The target is an Aeromonas protein containing a lysozyme inhibitor LprI N-terminal domain: MVFTLLFSLHANAAFSAKESKELALINSQHEAKLIDAEKSFSNSVKEAIDNDPDKKDTILTLKKSWDEFIKAKCDLEVFESKGTDAETAELSNCLVNEYTNAEKYFEHILP

The starting binder is a nanobody of 113 residues: EVQLVESGGGVVQPGGSLRLSCVASRIILRLYAMAWYRQTPGNQRDWLATISRIGDTDYADSVKGRFTVSRDNAKNTVYLQMNSLRPEDTALYYCRDDRGDYWGQGTLVTVSS

The site is mostly helical. Hydrophobic target residues, including Leu34, Ile35, Leu91 and Leu95, lie among the acidic Glu31, Glu38, Asp67, Asp75 and Glu87, while Lys71 and Lys82 add positive charge. The binder meets them with its three binding loops, CDR1, CDR2 and CDR3. Numbering is sequential along each chain and follows no antibody scheme.

Nothing here is measured: structures and outcomes alike are computed. Each variant makes one change to the reference, the best binder so far.

## Ile54Lys

Ile54, in the binder's CDR2, rests against target Asp67. Imagine a variant differing only by Ile54Lys: how would its affinity compare?

Predicted affinity is far lower, and no reliable binding pose emerges. Although lysine could pair with aspartate, the compact, branched shape of isoleucine may matter more.

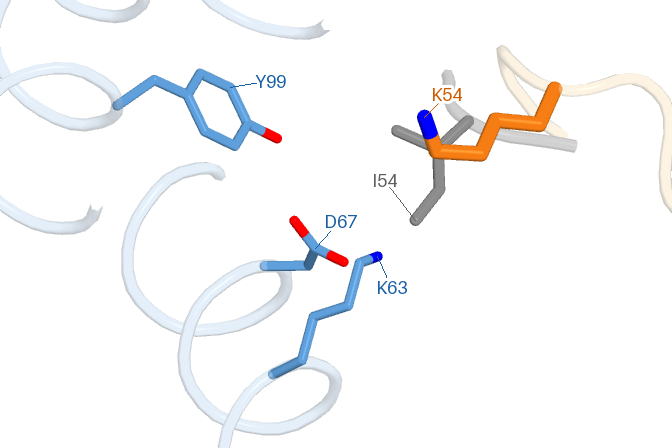
Ile54Lys, with the old side chain gray, the new one orange, and target Lys63, Asp67 and Tyr99 blue. Here and below, any dashes link polar atoms that lie close in one sampled model; a bond that most other predictions lack is treated as absent in the text.

## Arg53Lys

In CDR2, Arg53 forms a salt bridge with target Glu38, touches Leu95 and hydrogen-bonds to Tyr99. After Arg53Lys, how well does the nanobody bind?

Much less well, by prediction, and its placement is uncertain. Lysine keeps the charge but probably cannot serve two polar partners as arginine's broad guanidinium group does.

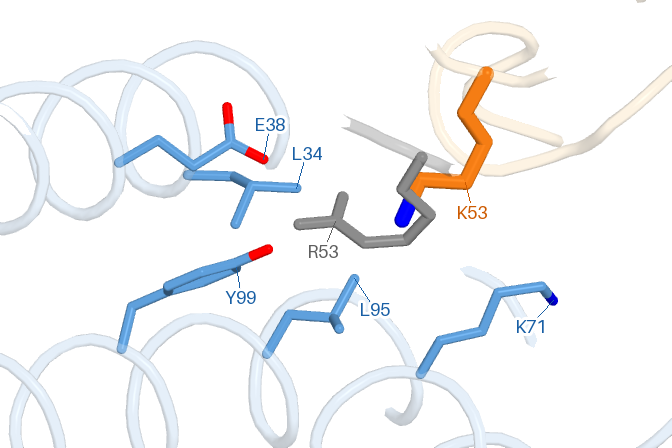
Arg53Lys beside target Glu38, Leu95 and Tyr99.

## Arg99Lys

Arg99 in CDR3 pairs with target Glu87. It also lies against target Lys82, making a backbone hydrogen bond despite their like charges. How does Arg99Lys stack up against the reference?

It is predicted to fall far behind, without a dependable pose. Lysine's single amino group may miss the hydrogen-bonding geometry of a flat group with several nitrogens.

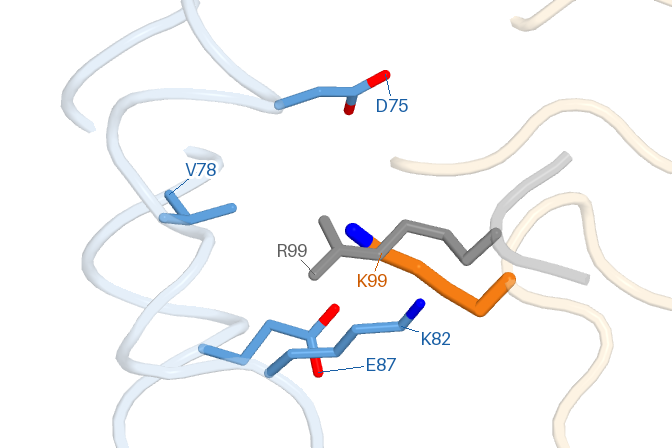
Arg99Lys among target Asp75, Val78, Lys82 and Glu87.

## Arg30Lys

Arg30 in CDR1 runs along target Glu31, Leu34 and Ile35, forming a salt bridge with the glutamate. Does Arg30Lys make the binder less effective?

Yes, predicted binding is much weaker, and the contacts cannot be assigned reliably. Positive charge alone appears insufficient here.

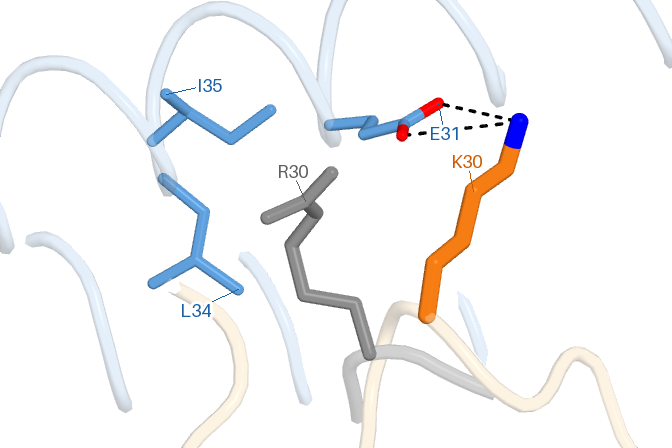
Arg30Lys beside target Glu31, Leu34 and Ile35.

## Asp101Ser

Asp101 in CDR3 makes a salt bridge with target Lys82. Is the Asp101Ser variant worse at binding than the reference?

No, it is predicted to be better and becomes the reference. Ser101 only grazes target Lys82, Gly83 and Glu87, but contacts appear elsewhere. Binder Ile28 reaches target Thr88, binder Asp56 pairs with target Lys64, and binder Arg99 hydrogen-bonds to the backbone of target Val78. Giving up one salt bridge may let the loops settle more favorably.

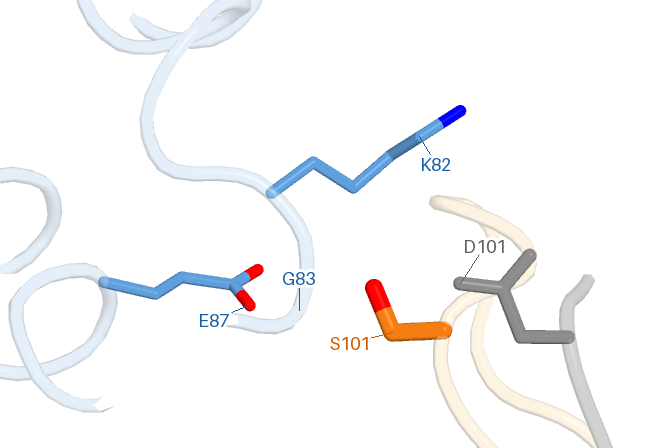
Asp101Ser near target Lys82, Gly83 and Glu87.

## Ile54Tyr

Binder Ile54 still touches target Asp67. If Ile54Tyr is the only departure from the new reference, how does affinity compare?

Computed affinity is far lower, with no trustworthy pose. As with lysine, the longer side chain may not fit where isoleucine does.

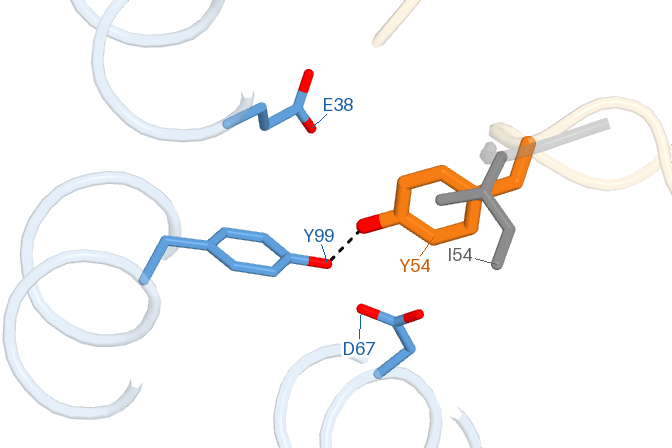
Ile54Tyr with target Glu38, Asp67 and Tyr99.

## Ile28Tyr

Ile28 in CDR1 nestles against target Asn27, Glu31 and Thr88. How well does the nanobody bind after Ile28Tyr?

It is expected to bind much less well, and its position is unresolved. A large ring may crowd this part of the interface.

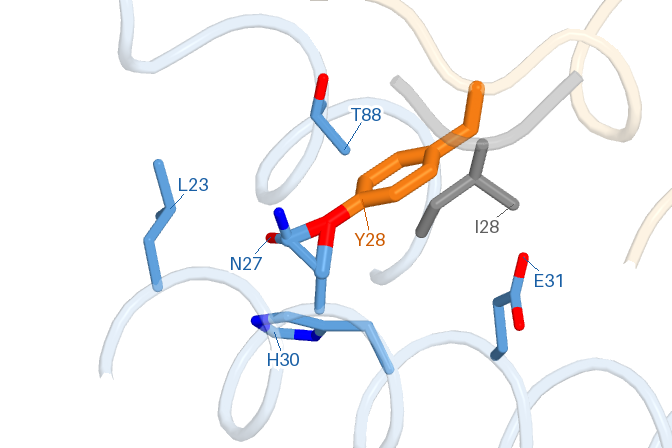
Ile28Tyr near target Asn27, His30, Glu31 and Thr88.

## Arg99His

Binder Arg99 now forms salt bridges with target Asp75 and Glu87, bonds to the Val78 backbone and leans on Lys82. Where does Arg99His stand against the reference?

It comes out ahead in predicted binding, so the reference now carries both His99 and Ser101. Histidine hydrogen-bonds to target Asp75 and Glu87 and still touches Lys82. Its largely neutral ring plausibly satisfies both acids while easing repulsion from that lysine.

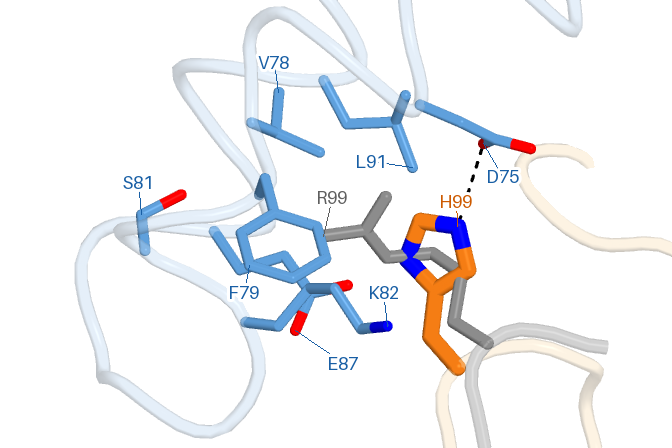
Arg99His among target Asp75, Val78, Lys82 and Glu87.

## His99Asn

Binder His99 links target Asp75 and Glu87 while resting on Lys82. Does His99Asn render the binder less effective?

Yes, by a wide predicted margin, so histidine stays. Asparagine keeps the contact with target Lys82 but loses both hydrogen bonds. Its shorter amide probably cannot span the two acids.

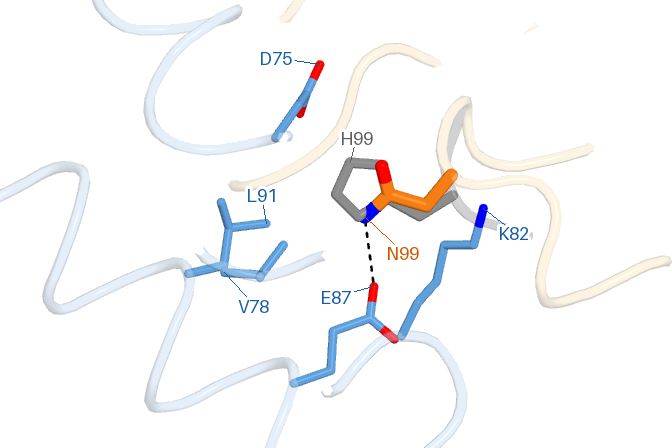
His99Asn with target Asp75, Lys82 and Glu87.

## Ile27Thr

Binder Ile27, in CDR1, only brushes the target's Asn27. Is Ile27Thr worse at binding than the reference?

Yes, it is predicted to be far worse, with no clear pose. So slight a contact does not explain the loss. Isoleucine might instead support the shape of its own loop.

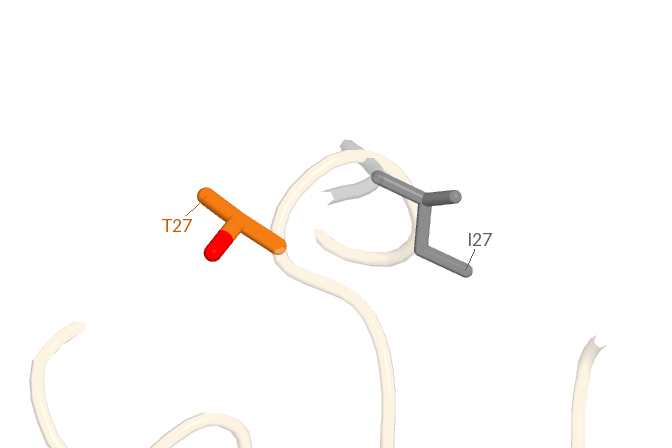
Ile27Thr, with no target residue near enough to be drawn.

## Tyr32Arg

Tyr32 in CDR1 hydrogen-bonds to target Glu87 and lies against both it and Leu91. Picture a variant with Tyr32Arg: how would its affinity compare?

Modelled affinity is far lower, and the complex is poorly defined. Arginine complements the glutamate's charge, but probably cannot replace a rigid ring that covers leucine while positioning a hydroxyl.

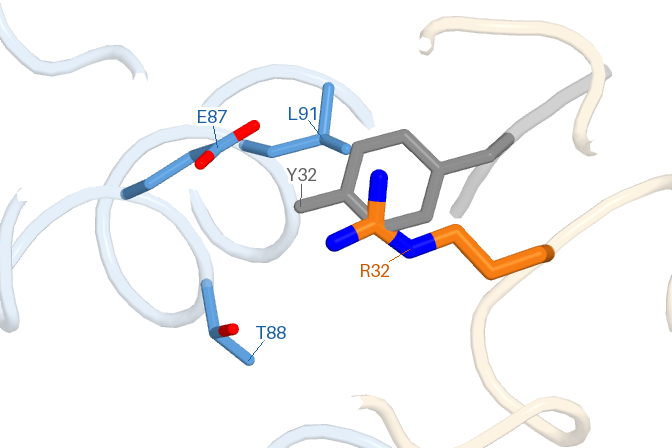
Tyr32Arg beside target Glu87, Thr88 and Leu91.

## Ile54Tyr with His99

Binder Ile54 remains against target Asp67 now that the reference carries His99. After Ile54Tyr in this setting, how well does the nanobody bind?

Predicted binding again drops sharply, without a reliable pose. The change in CDR3 seems to do nothing to accommodate a ring in CDR2.

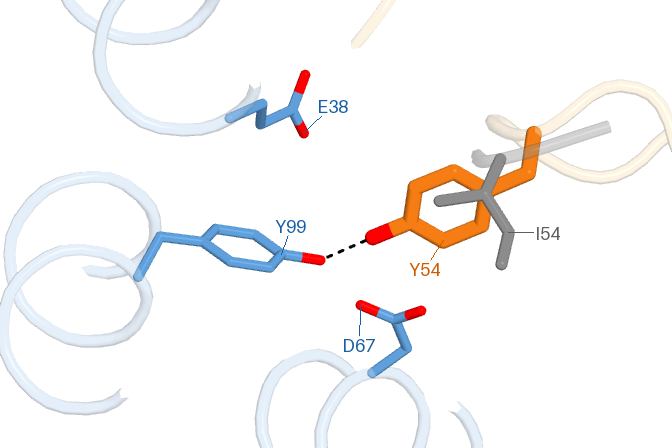
Ile54Tyr near target Glu38, Asp67 and Tyr99.

## Arg30Met

Binder Arg30 pairs with target Glu31 and lies across Leu34 and Ile35. How does Arg30Met stack up against the reference?

It trails far behind in predicted binding and cannot be placed with confidence. Methionine offers a long nonpolar chain but no salt bridge. Together with the lysine result, this suggests that both charge and shape matter.

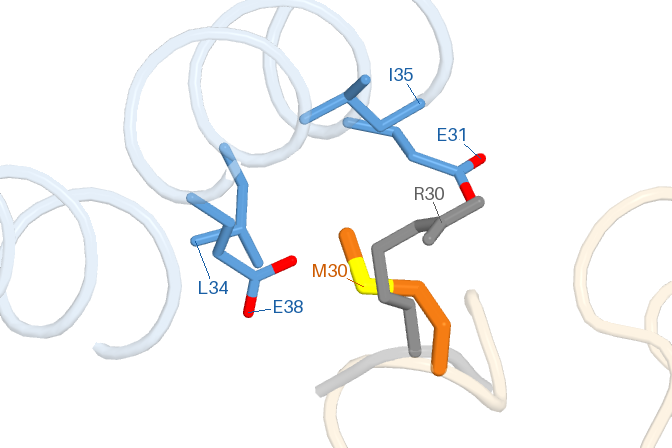
Arg30Met laid onto the reference pose, with target Glu31, Leu34, Ile35 and Glu38.

## Arg53Gly

Binder Arg53 engages target Glu38, Leu95 and Tyr99. Does Arg53Gly leave the binder less effective?

Yes, much less so in the prediction. Glycine holds no consistent contact, and the nanobody shifts. Binder Arg26 pairs with target Asp85, and binder Ile27 and the Ile28 backbone meet target Thr88. However, binder Arg30 leaves target Leu34 and Ile35, and binder Leu31 leaves target Thr88. The lost arginine appears to anchor the whole arrangement.

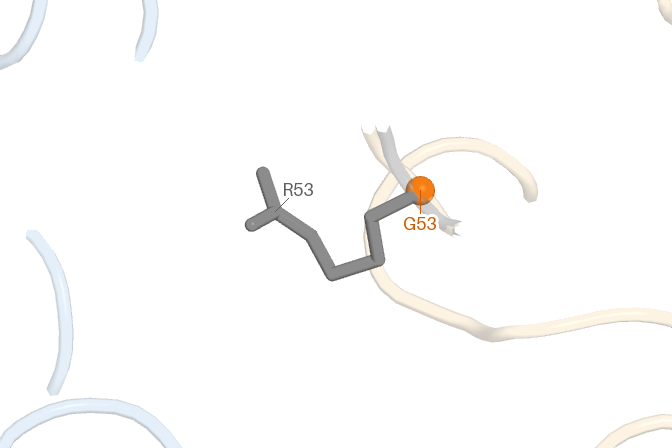
Arg53Gly, with the old binder laid onto the new pose and no target residue close enough to draw.

## Arg53Leu

Binder Arg53 touches target Leu95 alongside its polar bonds to Glu38 and Tyr99. Is Arg53Leu a worse binder than the reference?

Yes, it is computed to be far worse, with an uncertain pose. Leucine could supply nonpolar contact but neither polar bond, which likely accounts for the loss.

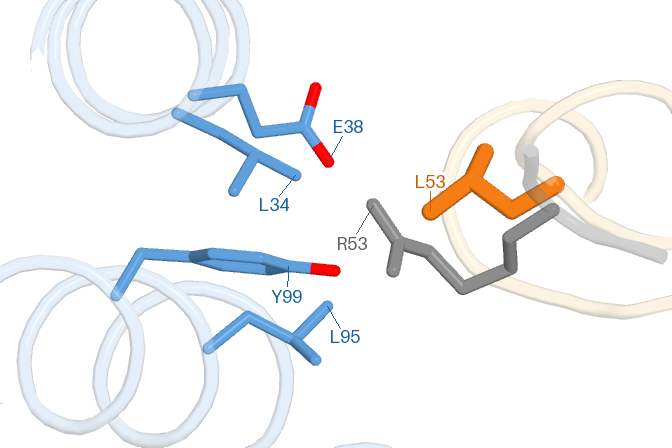
Arg53Leu laid onto the reference pose, with target Leu34, Glu38, Leu95 and Tyr99.

## Arg30Trp

Binder Arg30 spans target Glu31, Leu34 and Ile35. Suppose the only change is Arg30Trp: how would affinity compare?

Predicted affinity is far lower. Tryptophan spreads over target Asn27, His30, Glu31, Leu34, Thr88 and Ser92, but the salt bridge is gone and the pose moves, taking binder Ile28 off target Asn27 and Glu31. Broad contact at one position apparently comes at its neighbors' expense.

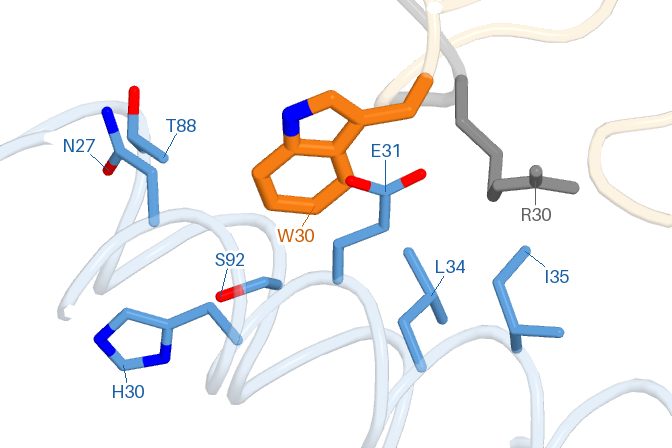
Arg30Trp among target Asn27, His30, Glu31, Leu34, Thr88 and Ser92.

## Arg30Ser

Binder Arg30 combines its salt bridge to target Glu31 with packing against Leu34 and Ile35. After Arg30Ser, how well does the nanobody bind?

Much less well, the prediction says. Serine touches and hydrogen-bonds to target Glu31, but the binder slides, and its Leu31 leaves target Leu91 and Ser92. Serine is probably too short to keep the hydrophobic contacts that steady the loop.

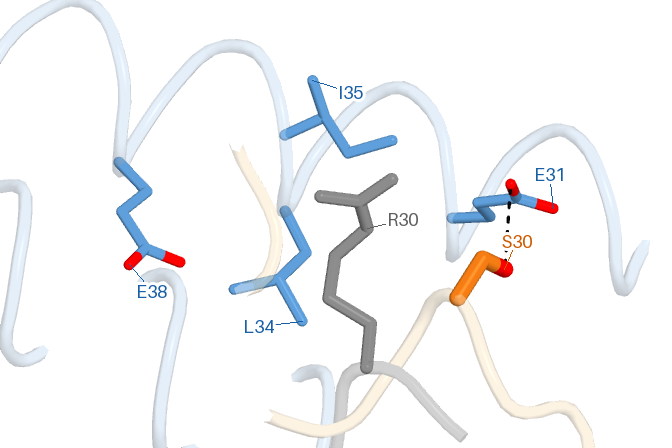
Arg30Ser with target Glu31, Leu34, Ile35 and Glu38.

## Arg30Tyr

The reference retains Arg30 against target Glu31, Leu34 and Ile35. How does Arg30Tyr measure up?

It is predicted to lag far behind. Tyrosine meets target His30, Glu31 and Leu34 in a displaced pose. Binder Ile28 loses target Asn27 and Glu31, and binder Tyr32 loses its hydrogen bond to target Glu87. Aromatic packing again seems a poor substitute for arginine's charged reach.

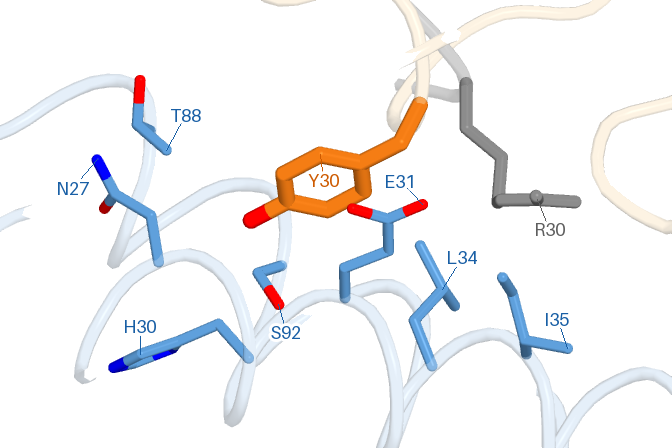
Arg30Tyr near target His30, Glu31, Leu34 and Ile35.

## What this target wants

The best design carries Asp101Ser and Arg99His. It has a confidently modelled interface and is predicted to bind far better than the starting nanobody.

Its sequence is: EVQLVESGGGVVQPGGSLRLSCVASRIILRLYAMAWYRQTPGNQRDWLATISRIGDTDYADSVKGRFTVSRDNAKNTVYLQMNSLRPEDTALYYCRDDHGSYWGQGTLVTVSS

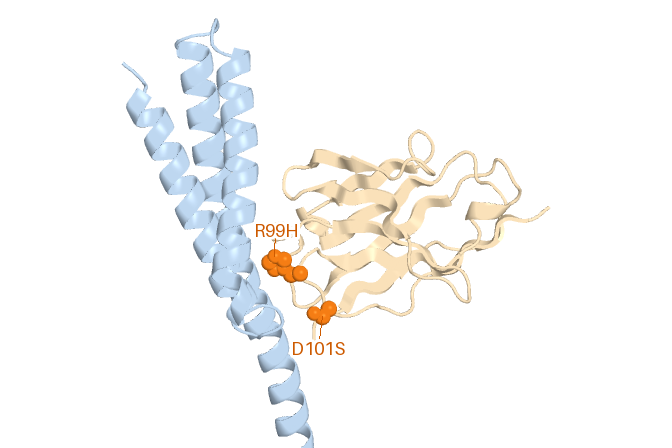
The final complex, with the target pale blue, the binder pale orange, and the side chains changed by Arg99His and Asp101Ser as orange spheres.

The predictions favor binder side chains that meet an acid while covering the nonpolar surface beside it. Arg30 does this at target Glu31, Leu34 and Ile35, Arg53 at target Glu38 and Leu95, and Tyr32 at target Glu87 and Leu91. Binder Ile28, Leu31 and Ile54 add compact aliphatic packing, and Ile27 seems worth keeping despite its slight contact. Binder Asp56 and Asp98 pair with target Lys64 and Lys71, respectively, although no variant tests these aspartates or Leu31.

In CDR3, the predictions favor histidine at 99, bridging target Asp75 and Glu87, and a small neutral serine over aspartate at 101. They disfavor lysine as a stand-in for the interface arginines, aromatic rings at 28, 30 or 54, and side chains at 53 or 99 that cannot reach both polar partners. Adding positive charge at 32 or 54 also lowers predicted binding despite the acids nearby, which suggests that a charge helps only when the side chain carrying it fits.